# Side-chain substitutions in a minibinder for a Psychrobacter repeat protein

Our target is a tetratricopeptide repeat protein from Psychrobacter, or possibly one domain of it.

Target sequence: MTVSAIAIQEFEEDDFIECTQQTLEDIRDFNVYEAAAEKGDPSAQSEVAVMYFIGQGVIKDIPTGIKWLEKSANQGDATAQHHLSLMYNRGYGVRQSKMEAKKWFGKACDNGSQSACDEYRKLNQK

Starting binder: MKTKEELIEEYFYLERKLYRLARKAGYKPTIEVLENSPFPDEESIQEVRKKIKEVIKKIREIQ

Here is the predicted structure of the unmutated complex.
């Protein structure tokens, strides 16, 4: 299943009912995570950021997602640090910066992301 | 052909799906479960992890 399969598509009647139920579940899920994120939970902040990036349960808003992701990453959440490094490495939602990407990959590596360690080494081999 | 943005968003979607499946299966959704936990036996978790690896390969191929 791709992200586009969650987006509003032309429906058969059964597909419309299922899509509407999924959308309601996504909205409820967002509200739960948003409340926890407001209380400072770094895992919830990372989840809320991703929901903003892909428009899941909330209208897509990449700048707002980045603000949440930065809060999570600054608290040491390895998943958020890995996401932020990927975004800088590829220029997703931010101006591409290999320097920022390397910084965040290094932090994510220190906090237990083996994939970030691998990416950090690749950037240093240049 | 998928754009850079579409590939990264597919990665985010799949990763979030993996966290939800892990939570439903009773695992703490951590970086360990995402990347290489030897403990999740759920077929749906393993399928999503495989898709994530495929998307990561494609992302690495873009500049």
């Amino acid at each position: 299943m791709t992200v586009s399969a969650i987006a509003i598509q032309e429906f058969e009647e059964d597909d419309f009912i299922e899509c509407t139920q999924q959308t309601l579940e996504d909205i409820r899920d967002f509200n739960v995570y948003e409340a926890a994120a407001e209380k400072g939970d770094p895992s919830a902040q990372s989840e809320v950021a991703v929901m903003y990036f892909i428009g899941q349960g909330v209208i897509k808003d990449i700048p707002t997602g980045i603000k949440w992701l930065e809060k999570s990453a600054n608290q040491g959440d390895a998943t958020a640090q890995h996401h932020l490094s990927l975004m800088y490495n590829r220029g997703y939602g931010v101006r591409q910066s290999k320097m920022e990407a390397k910084k965040w990959f290094g932090k994510a590596c220190d906090n237990g992301s083996q994939s970030a360690c691998d990416e950090y080494r690749k950037l240093n081999q240049k | 052909m998928k754009t850079k943005e579409e590939l990264i968003e597919e990665y985010f979607y799949l990763e979030r799906k993996l966290y939800r499946l892990a939570r439903k299966a009773g695992y703490k959704p951590t970086i360990e479960v995402l990347e290489n936990s030897p403990f999740p036996d759920e077929e749906s978790i393993q399928e999503v992890r495989k898709k994530i690896k495929e998307v990561i390969k494609k992302i690495r191929e873009i500049q």

Every structure here, and every verdict on whether binding rises, falls or holds, is computed rather than measured.

## Step 1: Arg16→Leu

The starting binder is our first template, the design we edit and compare against. Its Arg16 forms salt bridges with the target's Asp29 and Glu47, hydrogen-bonds to Gln56 and rests against Val50 and Met51. Introduced here, Arg16→Leu is a large predicted setback for binding. No reliable bound arrangement emerges, probably because leucine offers nothing to those polar partners.

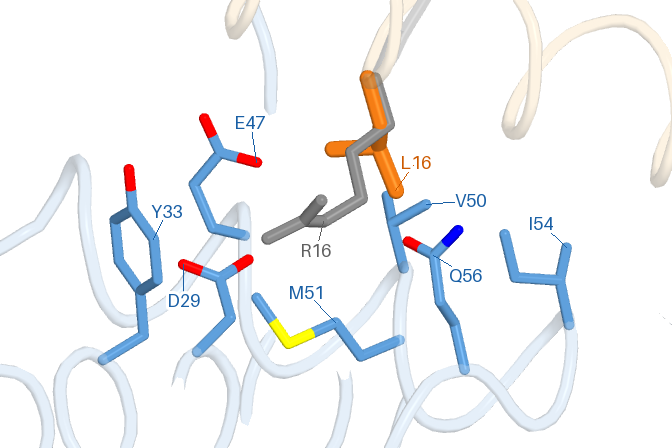
Arg16→Leu overlaid on the template's pose near target Asp29, Glu47 and Gln56, with the old side chain gray, the new one orange and target residues blue. Throughout, dashed lines are the polar contacts of just the one model drawn; the text counts only contacts that most of the models share.

## Step 2: Lys51→Trp

Lys51, in the binder's third helix, has no lasting contact with the target. If we make it tryptophan, binding is probably badly compromised. Tryptophan finds no steady partner either, but the binder shifts, gaining contacts with the target's Glu25 and Leu86 while losing some with Thr79 and His83. Perhaps the bulky ring disturbs how the binder's helices sit together.

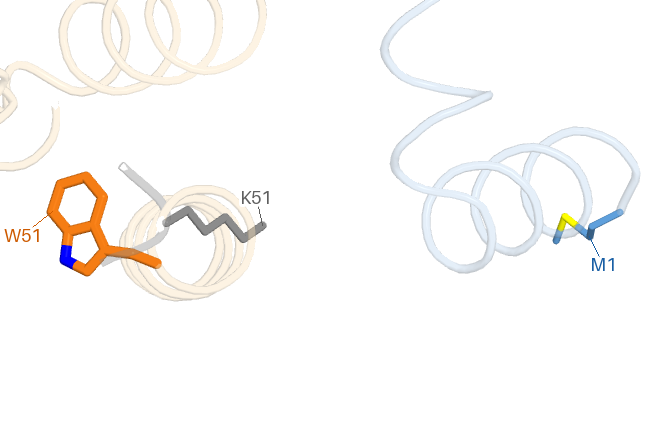
Lys51→Trp, with target Met1.

## Step 3: Glu5→Lys

In the first helix, the binder's Glu5 leans on the target's Tyr92. Against the template, Glu5→Lys likely loses heavily on binding. The complex can no longer be modelled with confidence. The Tyr92 contact hardly explains that, though a new positive charge may be unwelcome near the target's Lys60 and Arg90.

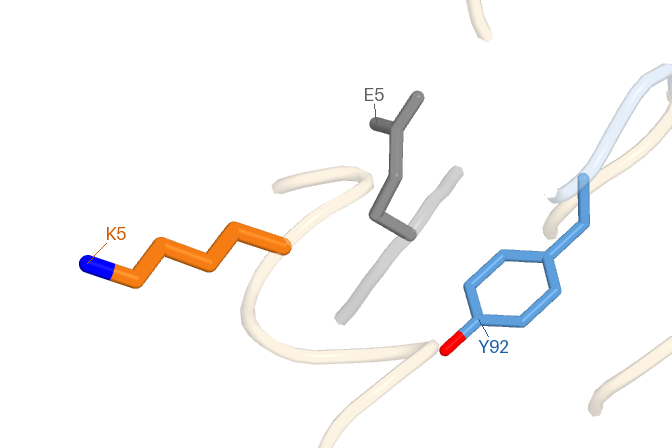
Glu5→Lys overlaid on the template's pose, with target Tyr92.

## Step 4: Tyr13→Gln

The binder's Tyr13 lies against the target's Ile54. Once glutamine is in its place, affinity is expected to be about unchanged. Glutamine still reaches Ile54, so the ring seems dispensable. With no clear gain, we keep tyrosine.

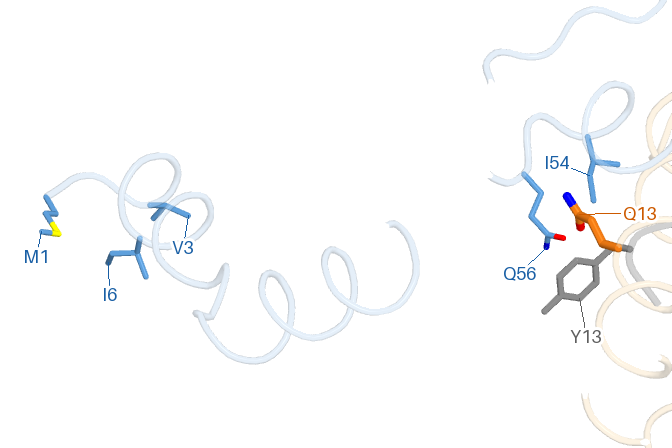
Tyr13→Gln, with target Ile54 and Gln56.

## Step 5: Arg60→Lys

Arg60, in the binder's third helix, pairs with the target's Glu119, close to the like-charged Lys122. The likely effect of Arg60→Lys is that binding gets neither stronger nor weaker. Lysine preserves the salt bridge, which may be all this template asks of the position. Arginine stays.

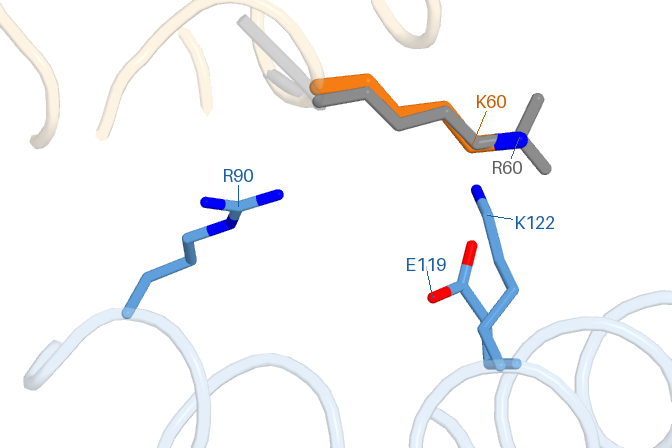
Arg60→Lys, with target Arg90, Glu119 and Lys122.

## Step 6: Ile59→Asp

Next door, the binder's Ile59 touches the target's Arg90 and hydrogen-bonds to it through the backbone. The model suggests that Ile59→Asp leaves affinity far lower than before. It finds no convincing placement for the binder. Aspartate could in principle pair with arginine, but it is a poor helix former and may cost the binder internal hydrophobic packing.

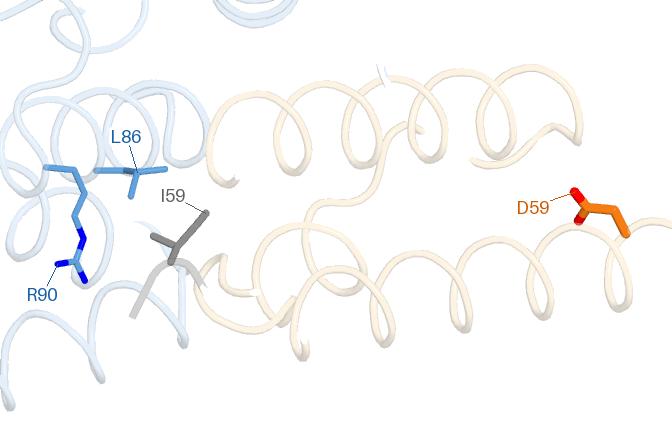
Ile59→Asp overlaid on the template's pose, with target Leu86 and Arg90.

## Step 7: Ile62→Met

Ile62, in the binder's tail, only grazes the target's Arg90. Ile62→Met is predicted to be a neutral change for binding. Methionine makes no persistent contact, and presumably there was little to lose. The template stands.

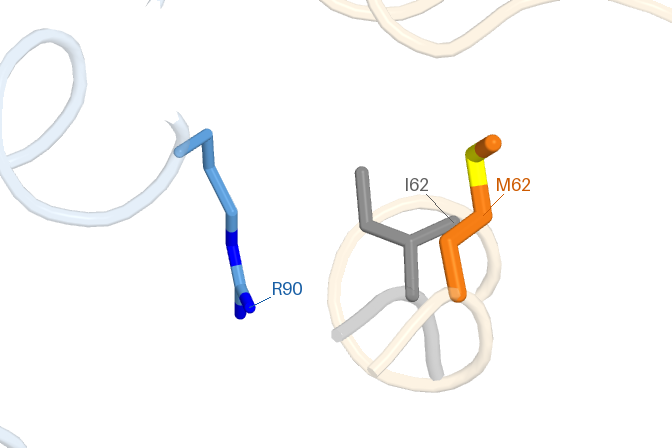
Ile62→Met, with target Arg90.

## Step 8: Ile56→Leu

Back in the third helix, the binder's Ile56 has no regular partner on the target. If we swap it for leucine, binding is probably improved. Leu56 meets the target's Leu86, and the binder's Tyr11 settles against His83. Branching farther from the backbone seems to bring the same atoms within reach of a hydrophobic neighbor. This becomes the template.

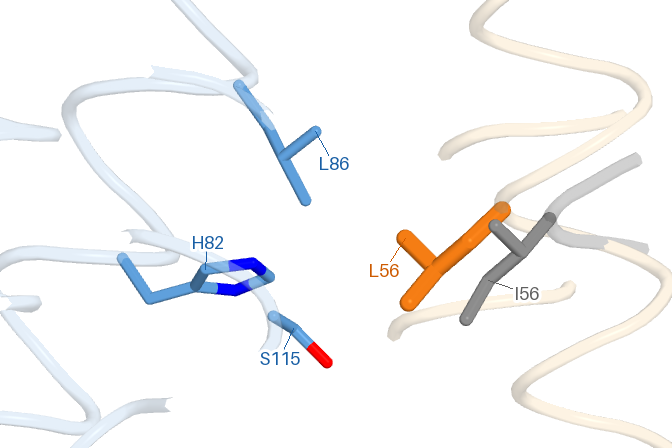
Ile56→Leu, with target His82, Leu86 and Ser115.

## Step 9: Phe12→Ala

The binder's Phe12 nestles among the target's Val50, Phe53, His83, Met87 and Tyr92. Against the new template, Phe12→Ala likely loses by a wide margin on binding. The modelled pose becomes unreliable. A methyl group presumably leaves this largely hydrophobic pocket empty, so we retain the ring.

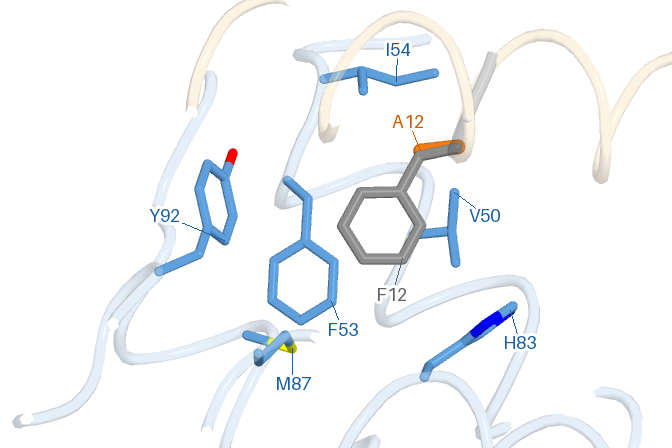
Phe12→Ala overlaid on the template's pose, with target Val50, Phe53, His83, Met87 and Tyr92.

## Step 10: Arg60→Lys

We meet this substitution again, now with Leu56 present. Here the binder's Arg60 still pairs with the target's Glu119, but also lies along Glu119 and Lys122 and has a backbone-mediated hydrogen bond with Arg90. Once lysine is in the sequence, predicted affinity is lower. The salt bridge survives, but the packing and hydrogen bond go. Arginine apparently does more in this template, so an earlier tie need not carry over.

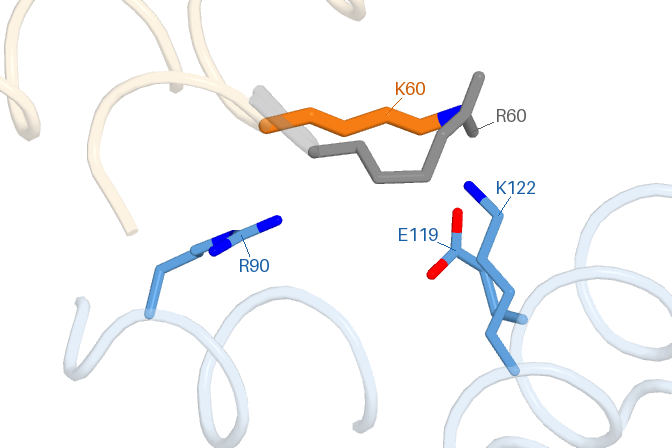
Arg60→Lys in the Leu56 template, with target Arg90, Glu119 and Lys122.

## Step 11: Arg60→Glu

Now we reverse the charge of that same binder arginine, beside the target's Glu119 and Lys122. The likely effect is that binding gets weaker. Glutamate bridges to Lys122 but faces a like charge in Glu119. It also lacks arginine's packing and hydrogen bond, as lysine did, which may be the common cause. We keep Arg60.

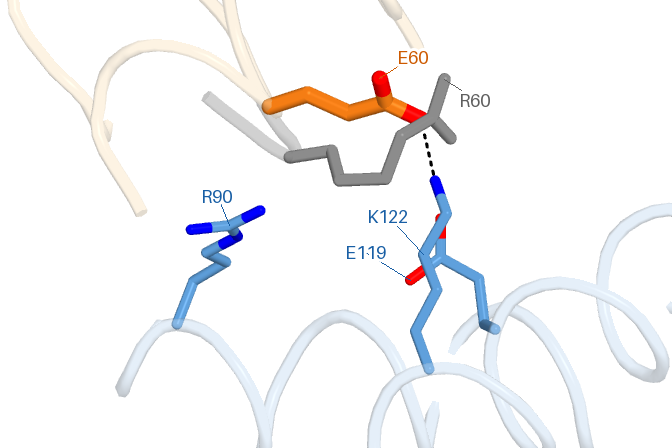
Arg60→Glu, with target Arg90, Glu119 and Lys122.

## Step 12: Glu35→Tyr

On the binder's second helix, Glu35 hydrogen-bonds to the target's Ser113 and to the backbone of Gln114 and Ser115. The model suggests that Glu35→Tyr leaves affinity lower than before. Tyrosine merely brushes Ser115, and the binder's Ile31 loses touch with the target's Ala78 and Ser113. A carboxylate probably suits this cluster of hydrogen-bond donors better than a bulky ring, and Glu35 remains.

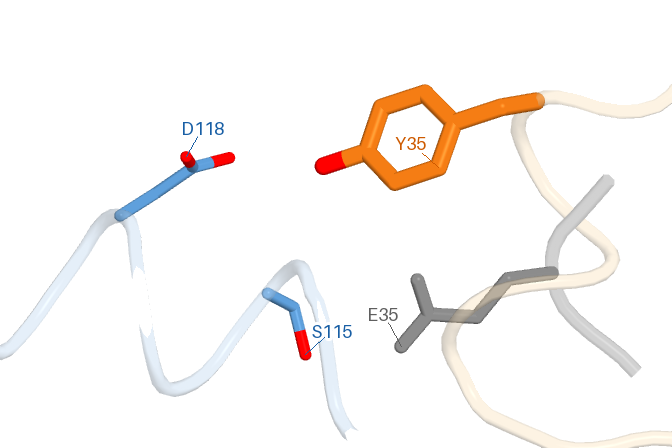
Glu35→Tyr, with the template overlaid on the new pose beside target Ser115 and Asp118.

## Step 13: Ile8→Phe

The binder's Ile8 sits against the target's Arg90 and Tyr92. Introduced into this template, Ile8→Phe is a predicted improvement for binding. The ring keeps both partners and extends to Leu86 and Met87. The binder's Lys4 gains a hydrogen bond to the backbone of target Gly91, and its Ile62 now meets Arg90, although its Glu9 lets go of Tyr92 and its Ile59 no longer presses on Arg90. Fuller hydrophobic coverage plausibly outweighs those losses, and we carry Phe8 forward.

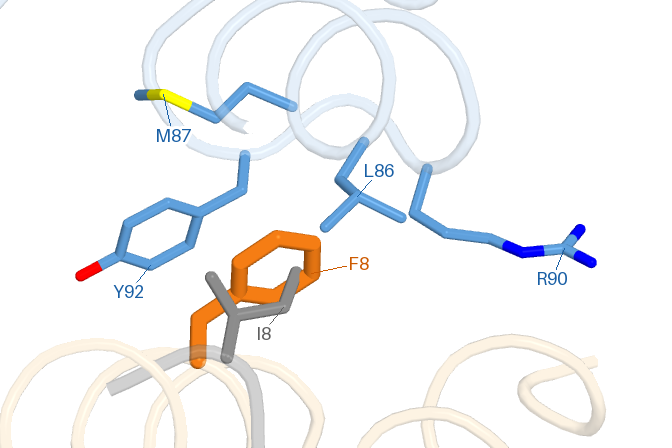
Ile8→Phe, with target Leu86, Met87, Arg90 and Tyr92.

## Step 14: Ile62→Val

With the binder's Ile62 now resting on the target's Arg90, we shorten it to valine. Binding is probably all but untouched. Packing gives way to a backbone hydrogen bond with Arg90, perhaps an even trade. We stay with isoleucine.

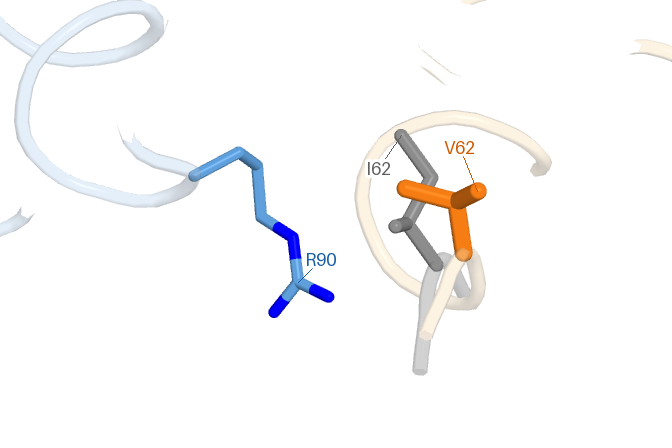
Ile62→Val, with target Arg90.

## Step 15: Ser37→Gln

Ser37 lies in a binder loop, without sustained contact with the target. Against the template, Ser37→Gln likely wins on binding. Glutamine has no steady partner either, so the contacts don't explain the result. Gln37 joins the template.

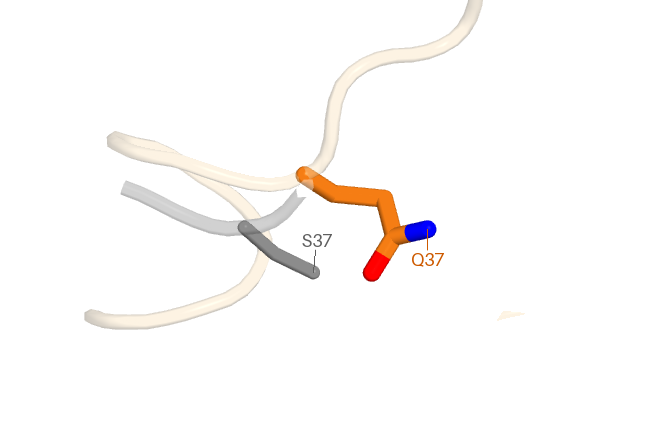
Ser37→Gln, with no target residue near enough to draw.

## Step 16: Tyr19→Phe

The binder's Tyr19 lies against the target's Tyr33 and Glu47 and hydrogen-bonds to Ser43. Once Tyr19→Phe removes the hydroxyl, affinity is expected to be lower. The ring now touches Glu47 and Thr79, the Ser43 bond is gone, and the binder's Glu15 sits near the like-charged Glu47. The hydroxyl may help position the ring, and we keep it.

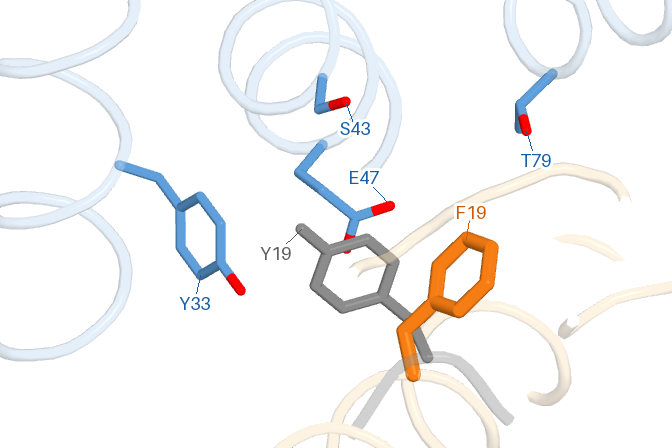
Tyr19→Phe, with target Tyr33, Ser43, Glu47 and Thr79.

## The design with Ile56→Leu, Ile8→Phe and Ser37→Gln

Our best design carries these three substitutions. It is predicted to bind far better than the starting binder, through a confidently modelled interface.

Final binder: MKTKEELFEEYFYLERKLYRLARKAGYKPTIEVLENQPFPDEESIQEVRKKIKEVLKKIREIQ

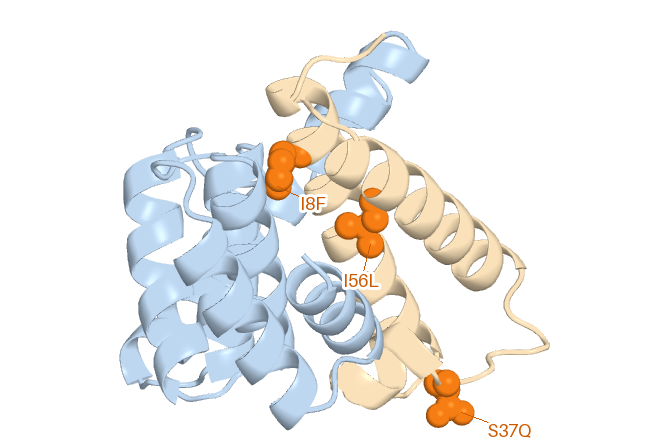
The whole final complex, target pale blue and binder pale orange, with side chains that differ from the start as orange spheres.

So what does this target want? The predictions favor a well-filled hydrophobic center: the binder's Phe12 in the pocket around target Val50, Phe53 and Met87, its Phe8 spanning Leu86 to Tyr92, and its Leu56 against Leu86.

Around that center, they favor specific polar partners. The binder needs arginine at 16 for the target's Asp29 and Glu47, tyrosine at 19 for Ser43, glutamate at 35 for the Ser113 to Ser115 stretch and, in the improved template, arginine at 60 for Glu119. Binder positions 13 and 62 appear tolerant of the changes tried, and glutamine is preferred at 37 for reasons we cannot see.

Finally, the predictions argue against shrinking the binder's Phe12, stripping out those polar groups, or placing lysine at 5, aspartate at 59 or tryptophan at 51. That tryptophan reminds us that a position with no steady target contact is not necessarily free to change.